Scientist: The starting design is a 78-residue minibinder: MRREREEAEARLLQLAERLREALRRGDDPALDELLKLFVHVQGYVFKSDDDEDDPDEDELLREMTEVWKAVKEYRRRR

Its target is shikimate kinase from Chloroflexota: MGQNIYLTGFSCTGKTTVGKLMSKKNGLTFIDLDEEIELSEHESIPNIFSNLGEEYFRGVETLVLEEASLNEKSVISTGGGLPTIARNRKIMNKTGVVILLTASAETIFNRLNQEMREFGRESYRPVIDQNSDKLQGIIQVLKSRESSYQLADICIDTENKTPDQISDEIIEELFSE

Modelled complex:
């Protein structure tokens, strides 16, 4: 029985970093769905939103997720909005275990600011700015998604933990019971 | 609500058939235009808030995913 492990949660909660580490340490395949979407479309996610819109993006996201779900024993990092779509939750629940990674809104805000300084081209985010209004935007989005995120099988708080600690905690939860 | 969803599903099935026809002919402009509309309509159909299992929707999504993959593979090779 080859069950997949889905990492969910808001941007900058460490899904990709933890997912890569966990996969490497446990001999699992790692899949980054956002990268798969970009490869499939031959476009960056910001450009997909700008040129084709969010509804198109969600359509591709579900198709890419369905294809990825056919794998076995994979760690799959998902985009922050993916769990808000009921079809996506159904796919994940039928094909694996869903793990929510959480961090405080302030921690997410600080990590997004660092990412913007480092790469620049990820600056187009609907709720992100350097001022306090952007932090309130993050708080509101987290609140609006809370009911969708809390449907996960396991919730891991990432606050003040290293990727290694988070990876080990996930593995411990999966083999508990 | 029910009627809008049924109309969208019918439109999606029609788009899938048109994509299959364009694939058979190798009609690149038709594939490009139809694929964008197909993905958009597919996203709408499967954006349900209903978490209940529906085997008919599961089967439809698998079929739509197969059509989408076939177009992607064709475009990758050209």
């Amino acid at each position: 029985m080859g069950q997949n492990i889905y990492l969910t949660g808001f941007s900058c909660t460490g899904k990709t970093t933890v997912g890569k580490l966990m996969s490497k340490k446990n001999g699992l395949t790692f899949i980054d769905l956002d990268e798969e979407i970009e490869l499939s479309e031959h476009e960056s996610i910001p450009n997909i939103f700008s040129n084709l819109g969010e509804e198109y993006f969600r359509g591709v996201e579900t198709l890419v997720l369905e294809e990825a779900s056919l794998n076995e024993k994979s760690v799959i990092s998902t985009g922050g909005g993916l769990p808000t779509i009921a079809r996506n939750r159904k796919i994940m629940n039928k094909t694996g275990v869903v793990i929510l990674l959480t961090a405080s809104a302030e921690t997410i805000f600080n990590r997004l600011n660092q990412e913007m300084r480092e790469f620049g081209r990820e600056s187009y985010r609907p709720v992100i700015d350097q001022n306090s209004d952007k932090l309130q935007g993050i708080i509101q989005v987290l609140k609006s998604r809370e009911s969708s995120y809390q449907l996960a099988d396991i919730c891991i708080d990432t606050e003040n933990k290293t990727p290694d600690q988070i990876s080990d905690e996930i593995i411990e939860e999966l083999f508990s019971e | 609500m029910r009627r809008e969803r049924e109309e969208a599903e019918a439109r999606l099935l029609q788009l899938a058939e048109r994509l299959r026809e364009a694939l058979r002919r190798g009609d690149d402009p038709a594939l490009d235009e139809l694929l964008k509309l197909f993905v958009h309509v597919q996203g709408y159909v499967f954006k349900s808030d209903d978490d209940e299992d529906d085997p008919d929707e599961d089967e439809l999504l698998r079929e739509m995913t197969e059509v989408w993959k076939a177009v992607k593979e064709y475009r990758r090779r050209r």

How does the binder sit?

Colleague: Its second and third helices lie against the target's helices, with Val39, Leu61 and Trp68 packing on a stretch from target Tyr56 to Val64. Acidic residues in the connecting loop and third helix face target Arg87, Arg89, Lys90 and Lys94. All structures and binding effects here are computed, not observed.

Scientist: What does Ser48Glu + Asp51Asn do in the binder's loop?

Colleague: It scores level with the start, which remains the running best. Neither new side chain makes a lasting contact, and Asp51's salt bridge to target Arg89 disappears, suggesting that this pairing is dispensable.

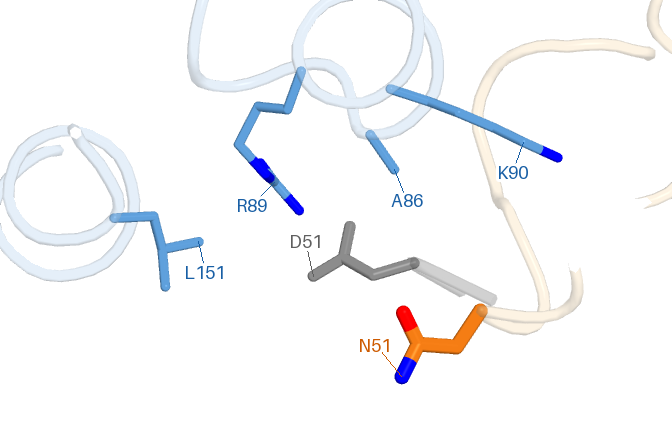
Asp51Asn near target Ala86, Arg89 and Lys90, with the old side chain gray, the new one orange and target residues blue. The close-ups each come from a single predicted structure, whose polar contacts are dashed; the description keeps to bonds found in a majority of the models.

Scientist: And Asp58Gln + Trp68Leu, in the third helix?

Colleague: That is predicted to diminish binding sharply, leaving no reliable placement. Gln lacks the charge that paired Asp58 with target Arg87 and Lys94, while Leu offers less surface than Trp to target Ser40, Leu63 and Val64. Either could be responsible.

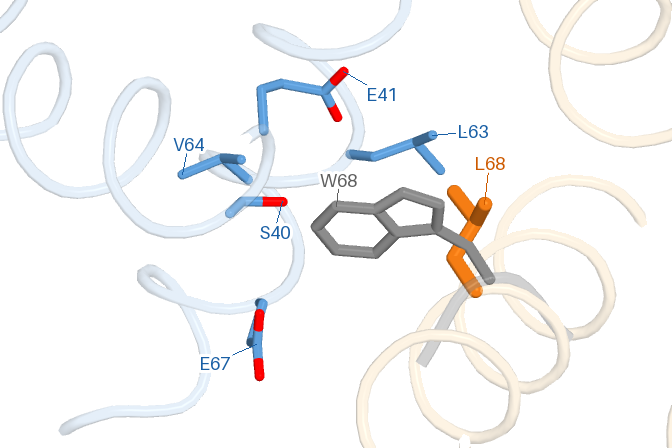
Trp68Leu, overlaid on the earlier pose, near target Ser40, Leu63 and Val64.

Scientist: How about Glu52Asp + Leu61Val?

Colleague: It scores far below the start. Loop residue 52 keeps its backbone hydrogen bond to target Lys90, but the shorter Val61 loses target Thr62 and Ile91, retaining Glu66 and Arg87. Poorer filling of that site is a plausible cause.

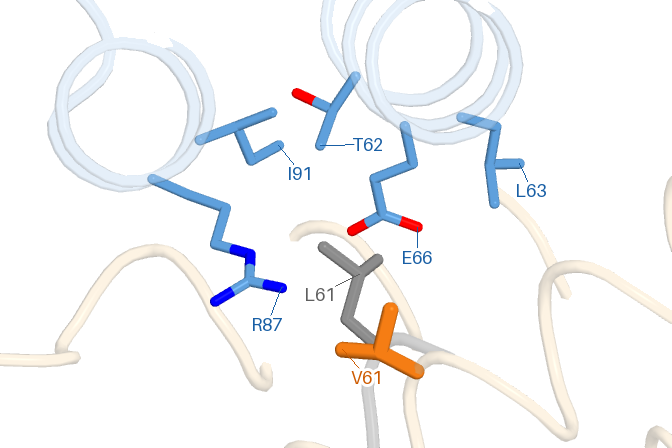
Leu61Val among target Thr62, Glu66, Arg87 and Ile91.

Scientist: What about Lys36Leu + Phe46Glu + Glu57Trp?

Colleague: It comes out behind in the prediction. In the second helix, Leu36 gains packing on target Tyr56, and Glu46 touches target Thr62 as well as Arg87. However, Trp57 replaces salt bridges to target Arg87 and Lys90 with packing on Arg87, and binder Arg5 approaches that same positive charge. The effects cannot be separated.

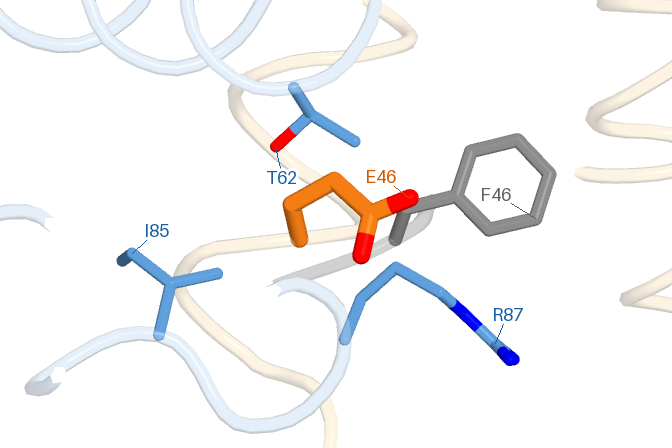
Phe46Glu near target Thr62, Ile85 and Arg87.

Scientist: And Lys47Gly + Lys69Glu?

Colleague: The modelled interface improves, making this the running best. The contacts don't explain why: Gly47 in the loop largely gives up target Ile85, and Glu69 in the third helix still packs on target Glu67 despite their like charges.

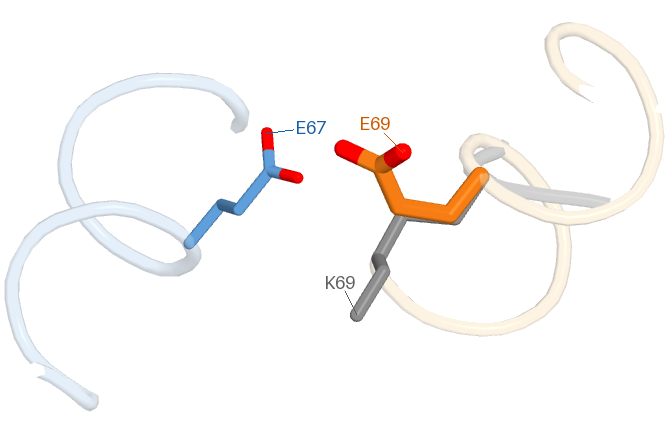
Lys69Glu beside target Glu67.

Scientist: What follows from adding Val39Gln + Asp53Glu?

Colleague: The variant scores far below the running best, and its position becomes uncertain. Val39 packs on target Tyr56, Gly59 and Val60, a nonpolar patch that may suit an amide poorly. Lengthening Asp53 could also disturb its salt bridge to target Lys94.

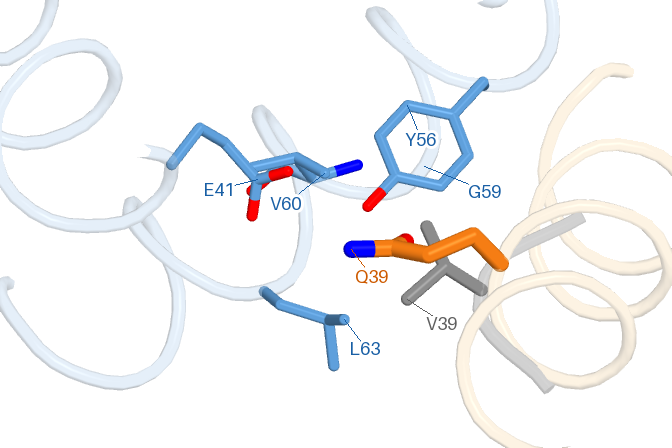
Val39Gln, overlaid on the earlier pose, near target Tyr56, Gly59 and Val60.

Scientist: How does Lys36Tyr + Lys72Leu fare?

Colleague: It is predicted to diminish binding greatly, with no dependable pose. Leu cannot reproduce Lys72's hydrogen bond from the third helix to target Ser40, and Tyr adds a bulky ring where Lys36 only grazes target Tyr56.

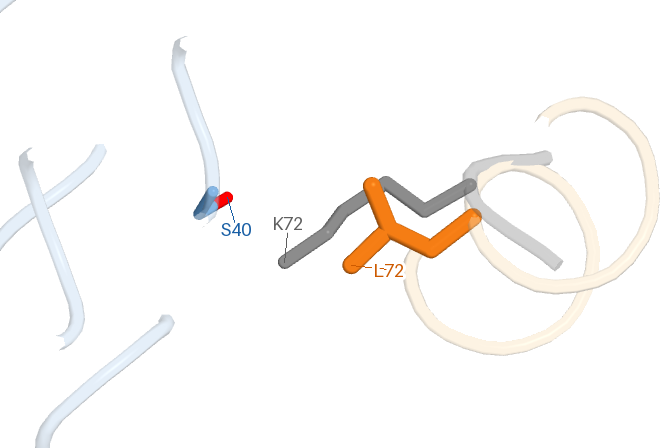
Lys72Leu, overlaid on the earlier pose, near target Ser40.

Scientist: Take Leu61His + Thr65Asn + Glu69His, all in the third helix.

Colleague: The modelled interface deteriorates severely. Asn65 gains a hydrogen bond to the backbone of target Leu63, and His69 bonds to target Glu67. But the more polar His61 loses target Ile91, and binder Arg62 loses its salt bridge to target Glu66. The new bonds apparently don't compensate.

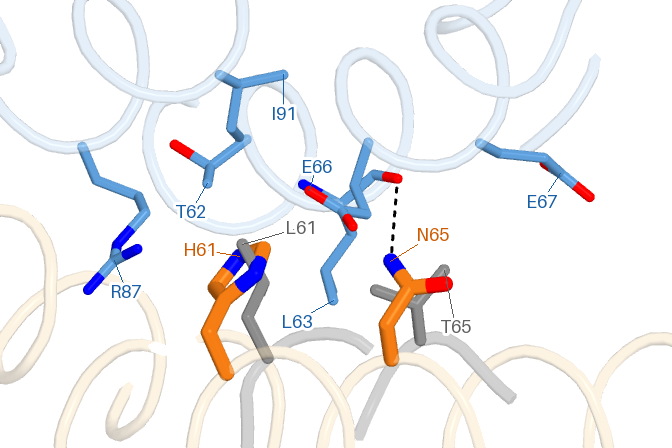
Leu61His + Thr65Asn near target Thr62, Leu63, Glu66 and Ile91.

Scientist: And Asp58Thr + Leu61Ala?

Colleague: That falls far behind in the prediction, with no convincing arrangement. Thr cannot form Asp58's salt bridges to target Arg87 and Lys94, and Ala removes most of the side chain that reaches target Thr62 and Ile91.

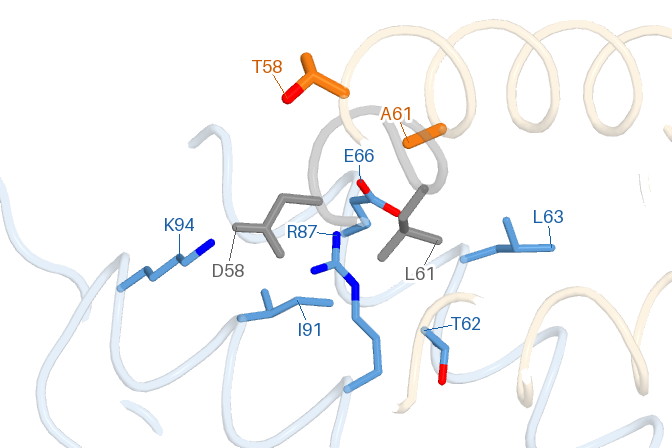
Asp58Thr + Leu61Ala near target Thr62, Arg87, Ile91 and Lys94.

Scientist: What about Asp50Tyr + Leu61Ile?

Colleague: It scores far below the running best and cannot be placed reliably. Ile matches Leu's size but branches nearer the backbone, so shape may matter. Tyr50 might instead upset the loop's backbone hydrogen bond to target Lys90.

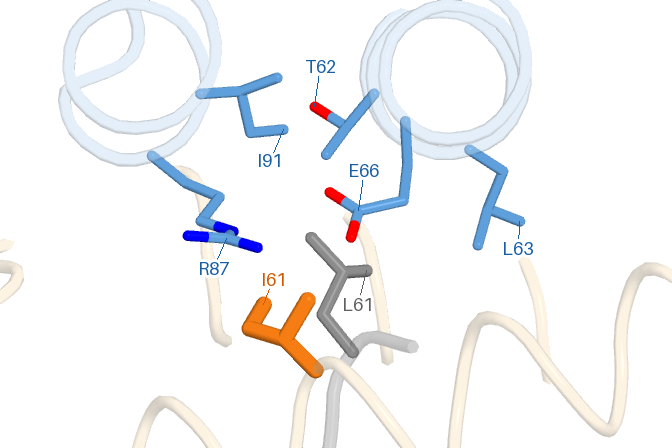
Leu61Ile among target Thr62, Glu66, Arg87 and Ile91.

Scientist: And Tyr44Phe + Arg62Leu?

Colleague: The modelled interface deteriorates greatly. In the second helix, Tyr44 only brushes target Glu55, and Phe makes no lasting contact. The clearer loss is Arg62's salt bridge to target Glu66, which uncharged Leu cannot replace.

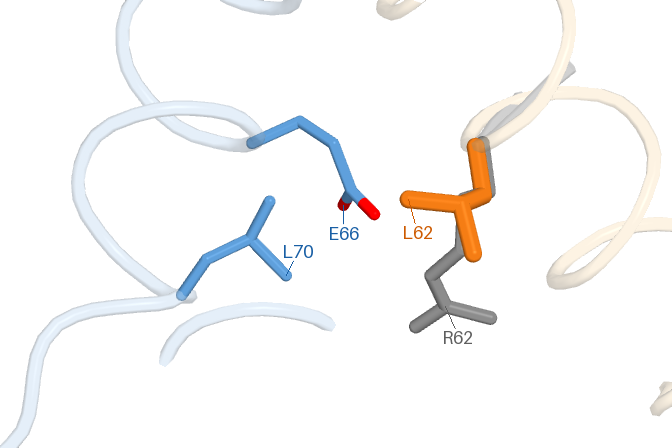
Arg62Leu near target Glu66 and Leu70.

Scientist: How about Asp49Glu + Arg62Phe + Met64Glu?

Colleague: It is predicted to diminish binding steeply, and no trustworthy pose emerges. Phe62 cannot pair with target Glu66, and Glu64 puts a charge where Met skims target Leu63. The loop's Asp49, which forms a salt bridge to target Arg87, keeps its charge but lengthens.

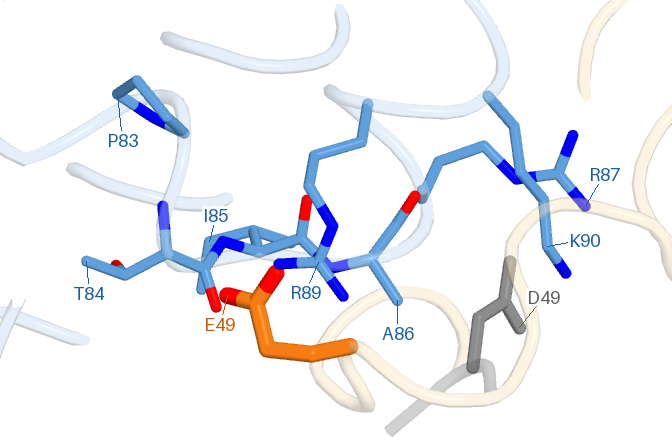
Asp49Glu, overlaid on the earlier pose, near target Ala86, Arg87 and Arg89.

Scientist: What does Arg62Lys + Trp68Phe do?

Colleague: It comes out far behind in the prediction. Lys62 stays positive yet hardly reaches target Glu66, and Phe68 keeps target Leu63 but loses Ser40 and Val64. Conserving charge and aromatic character seems insufficient without the larger side chains.

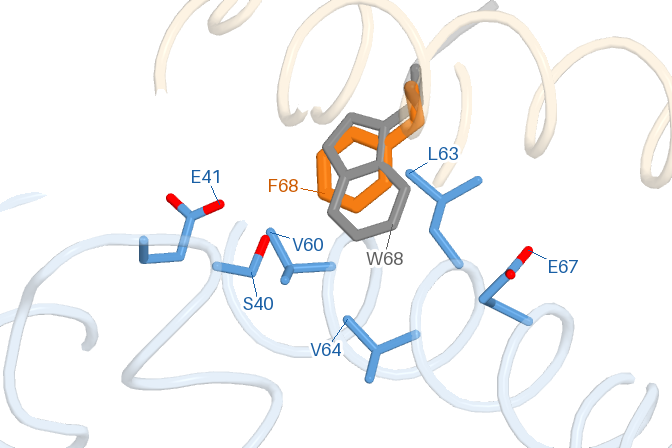
Trp68Phe near target Ser40, Leu63 and Val64.

Scientist: And Val39Ile + Glu57Leu?

Colleague: The variant scores above the running best and replaces it. Ile39 covers the same target Tyr56, Gly59 and Val60, perhaps more fully with its extra carbon. Residue 57 only grazes target Arg87 both before and after. Elsewhere, binder Asp51 switches from target Arg89 to Arg87, and Trp68 gains target Glu67. Neither mutation can be credited alone.

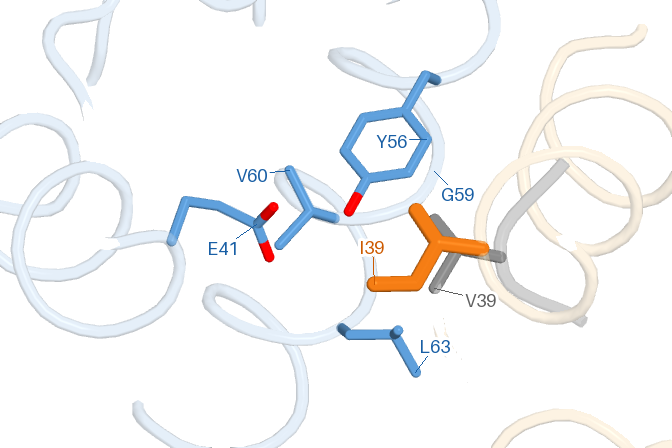
Val39Ile against target Tyr56, Gly59 and Val60.

Scientist: What about Gln14Arg + Asp49Glu + Glu69Met?

Colleague: It is predicted to boost binding and becomes the running best. Met69 removes the like charge beside target Glu67 and extends packing to target Leu70. Residue 49, now only brushing target Thr84 and Ala86 as Asp, gains a backbone hydrogen bond to target Arg89 as Glu. Binder Ser48 also bonds to target Ala86, backbone to backbone, while residue 14 in the first helix stays out of contact. Asp49Glu is evidently tolerated here, pointing suspicion at its earlier partners.

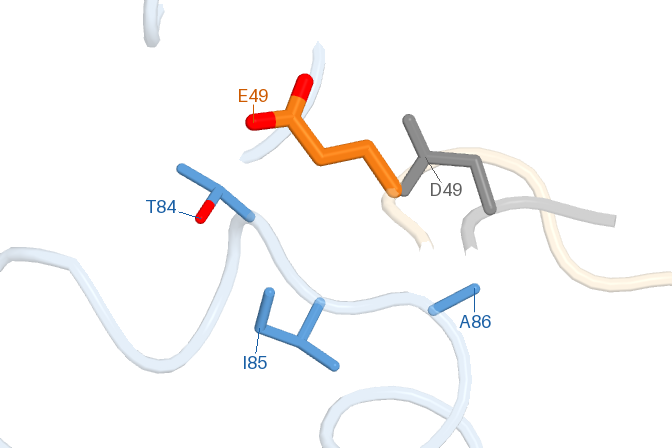
Asp49Glu near target Thr84, Ile85 and Ala86.

Scientist: And Trp68Asn + Met69His?

Colleague: The modelled interface deteriorates drastically, leaving the pose unresolved. More polar side chains replace those covering target Leu63, Val64, Glu67 and Leu70, probably sacrificing nonpolar packing.

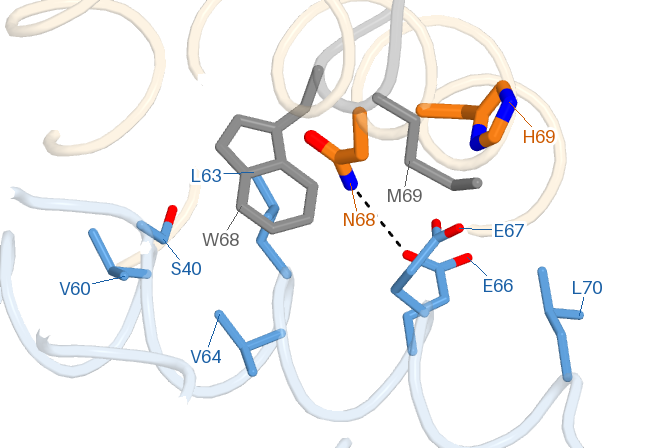
Trp68Asn + Met69His, with target Leu63, Val64, Glu67 and Leu70.

Scientist: How does Gln42Asn + Glu52Ile compare?

Colleague: It scores about even, so the running best stands. In the second helix, Asn42 still packs on target Leu63 and hydrogen-bonds to the backbone of target Gly59, where Gln packed. Residue 52 stays peripheral to target Arg87, which may explain its tolerance.

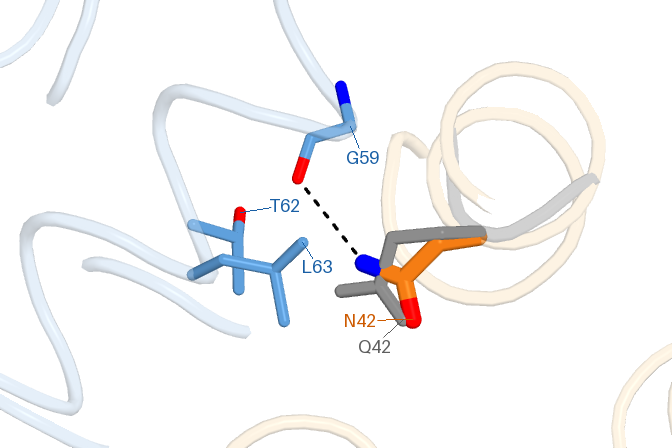
Gln42Asn near target Gly59, Thr62 and Leu63.

Scientist: Which design is best overall?

Colleague: The one carrying Gln14Arg + Val39Ile + Lys47Gly + Asp49Glu + Glu57Leu + Lys69Met, which scores far above the start with a confidently predicted interface: MRREREEAEARLLRLAERLREALRRGDDPALDELLKLFIHVQGYVFGSEDDEDDPDLDELLREMTEVWMAVKEYRRRR

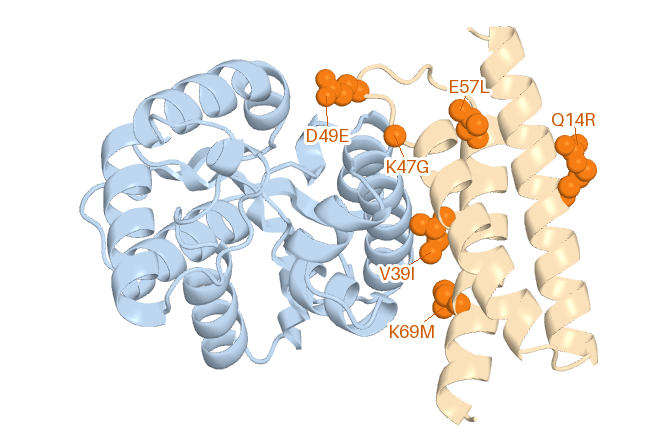
The final complex, with the target pale blue, the binder pale orange and side chains that differ from the start as orange spheres.

Scientist: So what does this target want from a binder?

Colleague: The predictions favor well-fitted nonpolar side chains along its helical face: Ile39 on target Tyr56, Gly59 and Val60, Leu61 between target Thr62 and Ile91, Trp68 over target Leu63 and Val64, and Met69 reaching target Leu70. They also favor complementary charges, with Asp58 facing target Arg87, Lys90 and Lys94, supported by the acidic loop, and Lys72 facing target Glu67. Arg62 seems worth keeping, although its salt bridge to target Glu66 is not evident in the final model. Binder positions 42, 48, 51 and 52 allow some variation.

The predictions argue against shrinking or reshaping Leu61 and Trp68, making position 39 polar, neutralizing Asp58, or replacing Arg62 or Lys72. Since every variant combines mutations, these preferences remain inferences.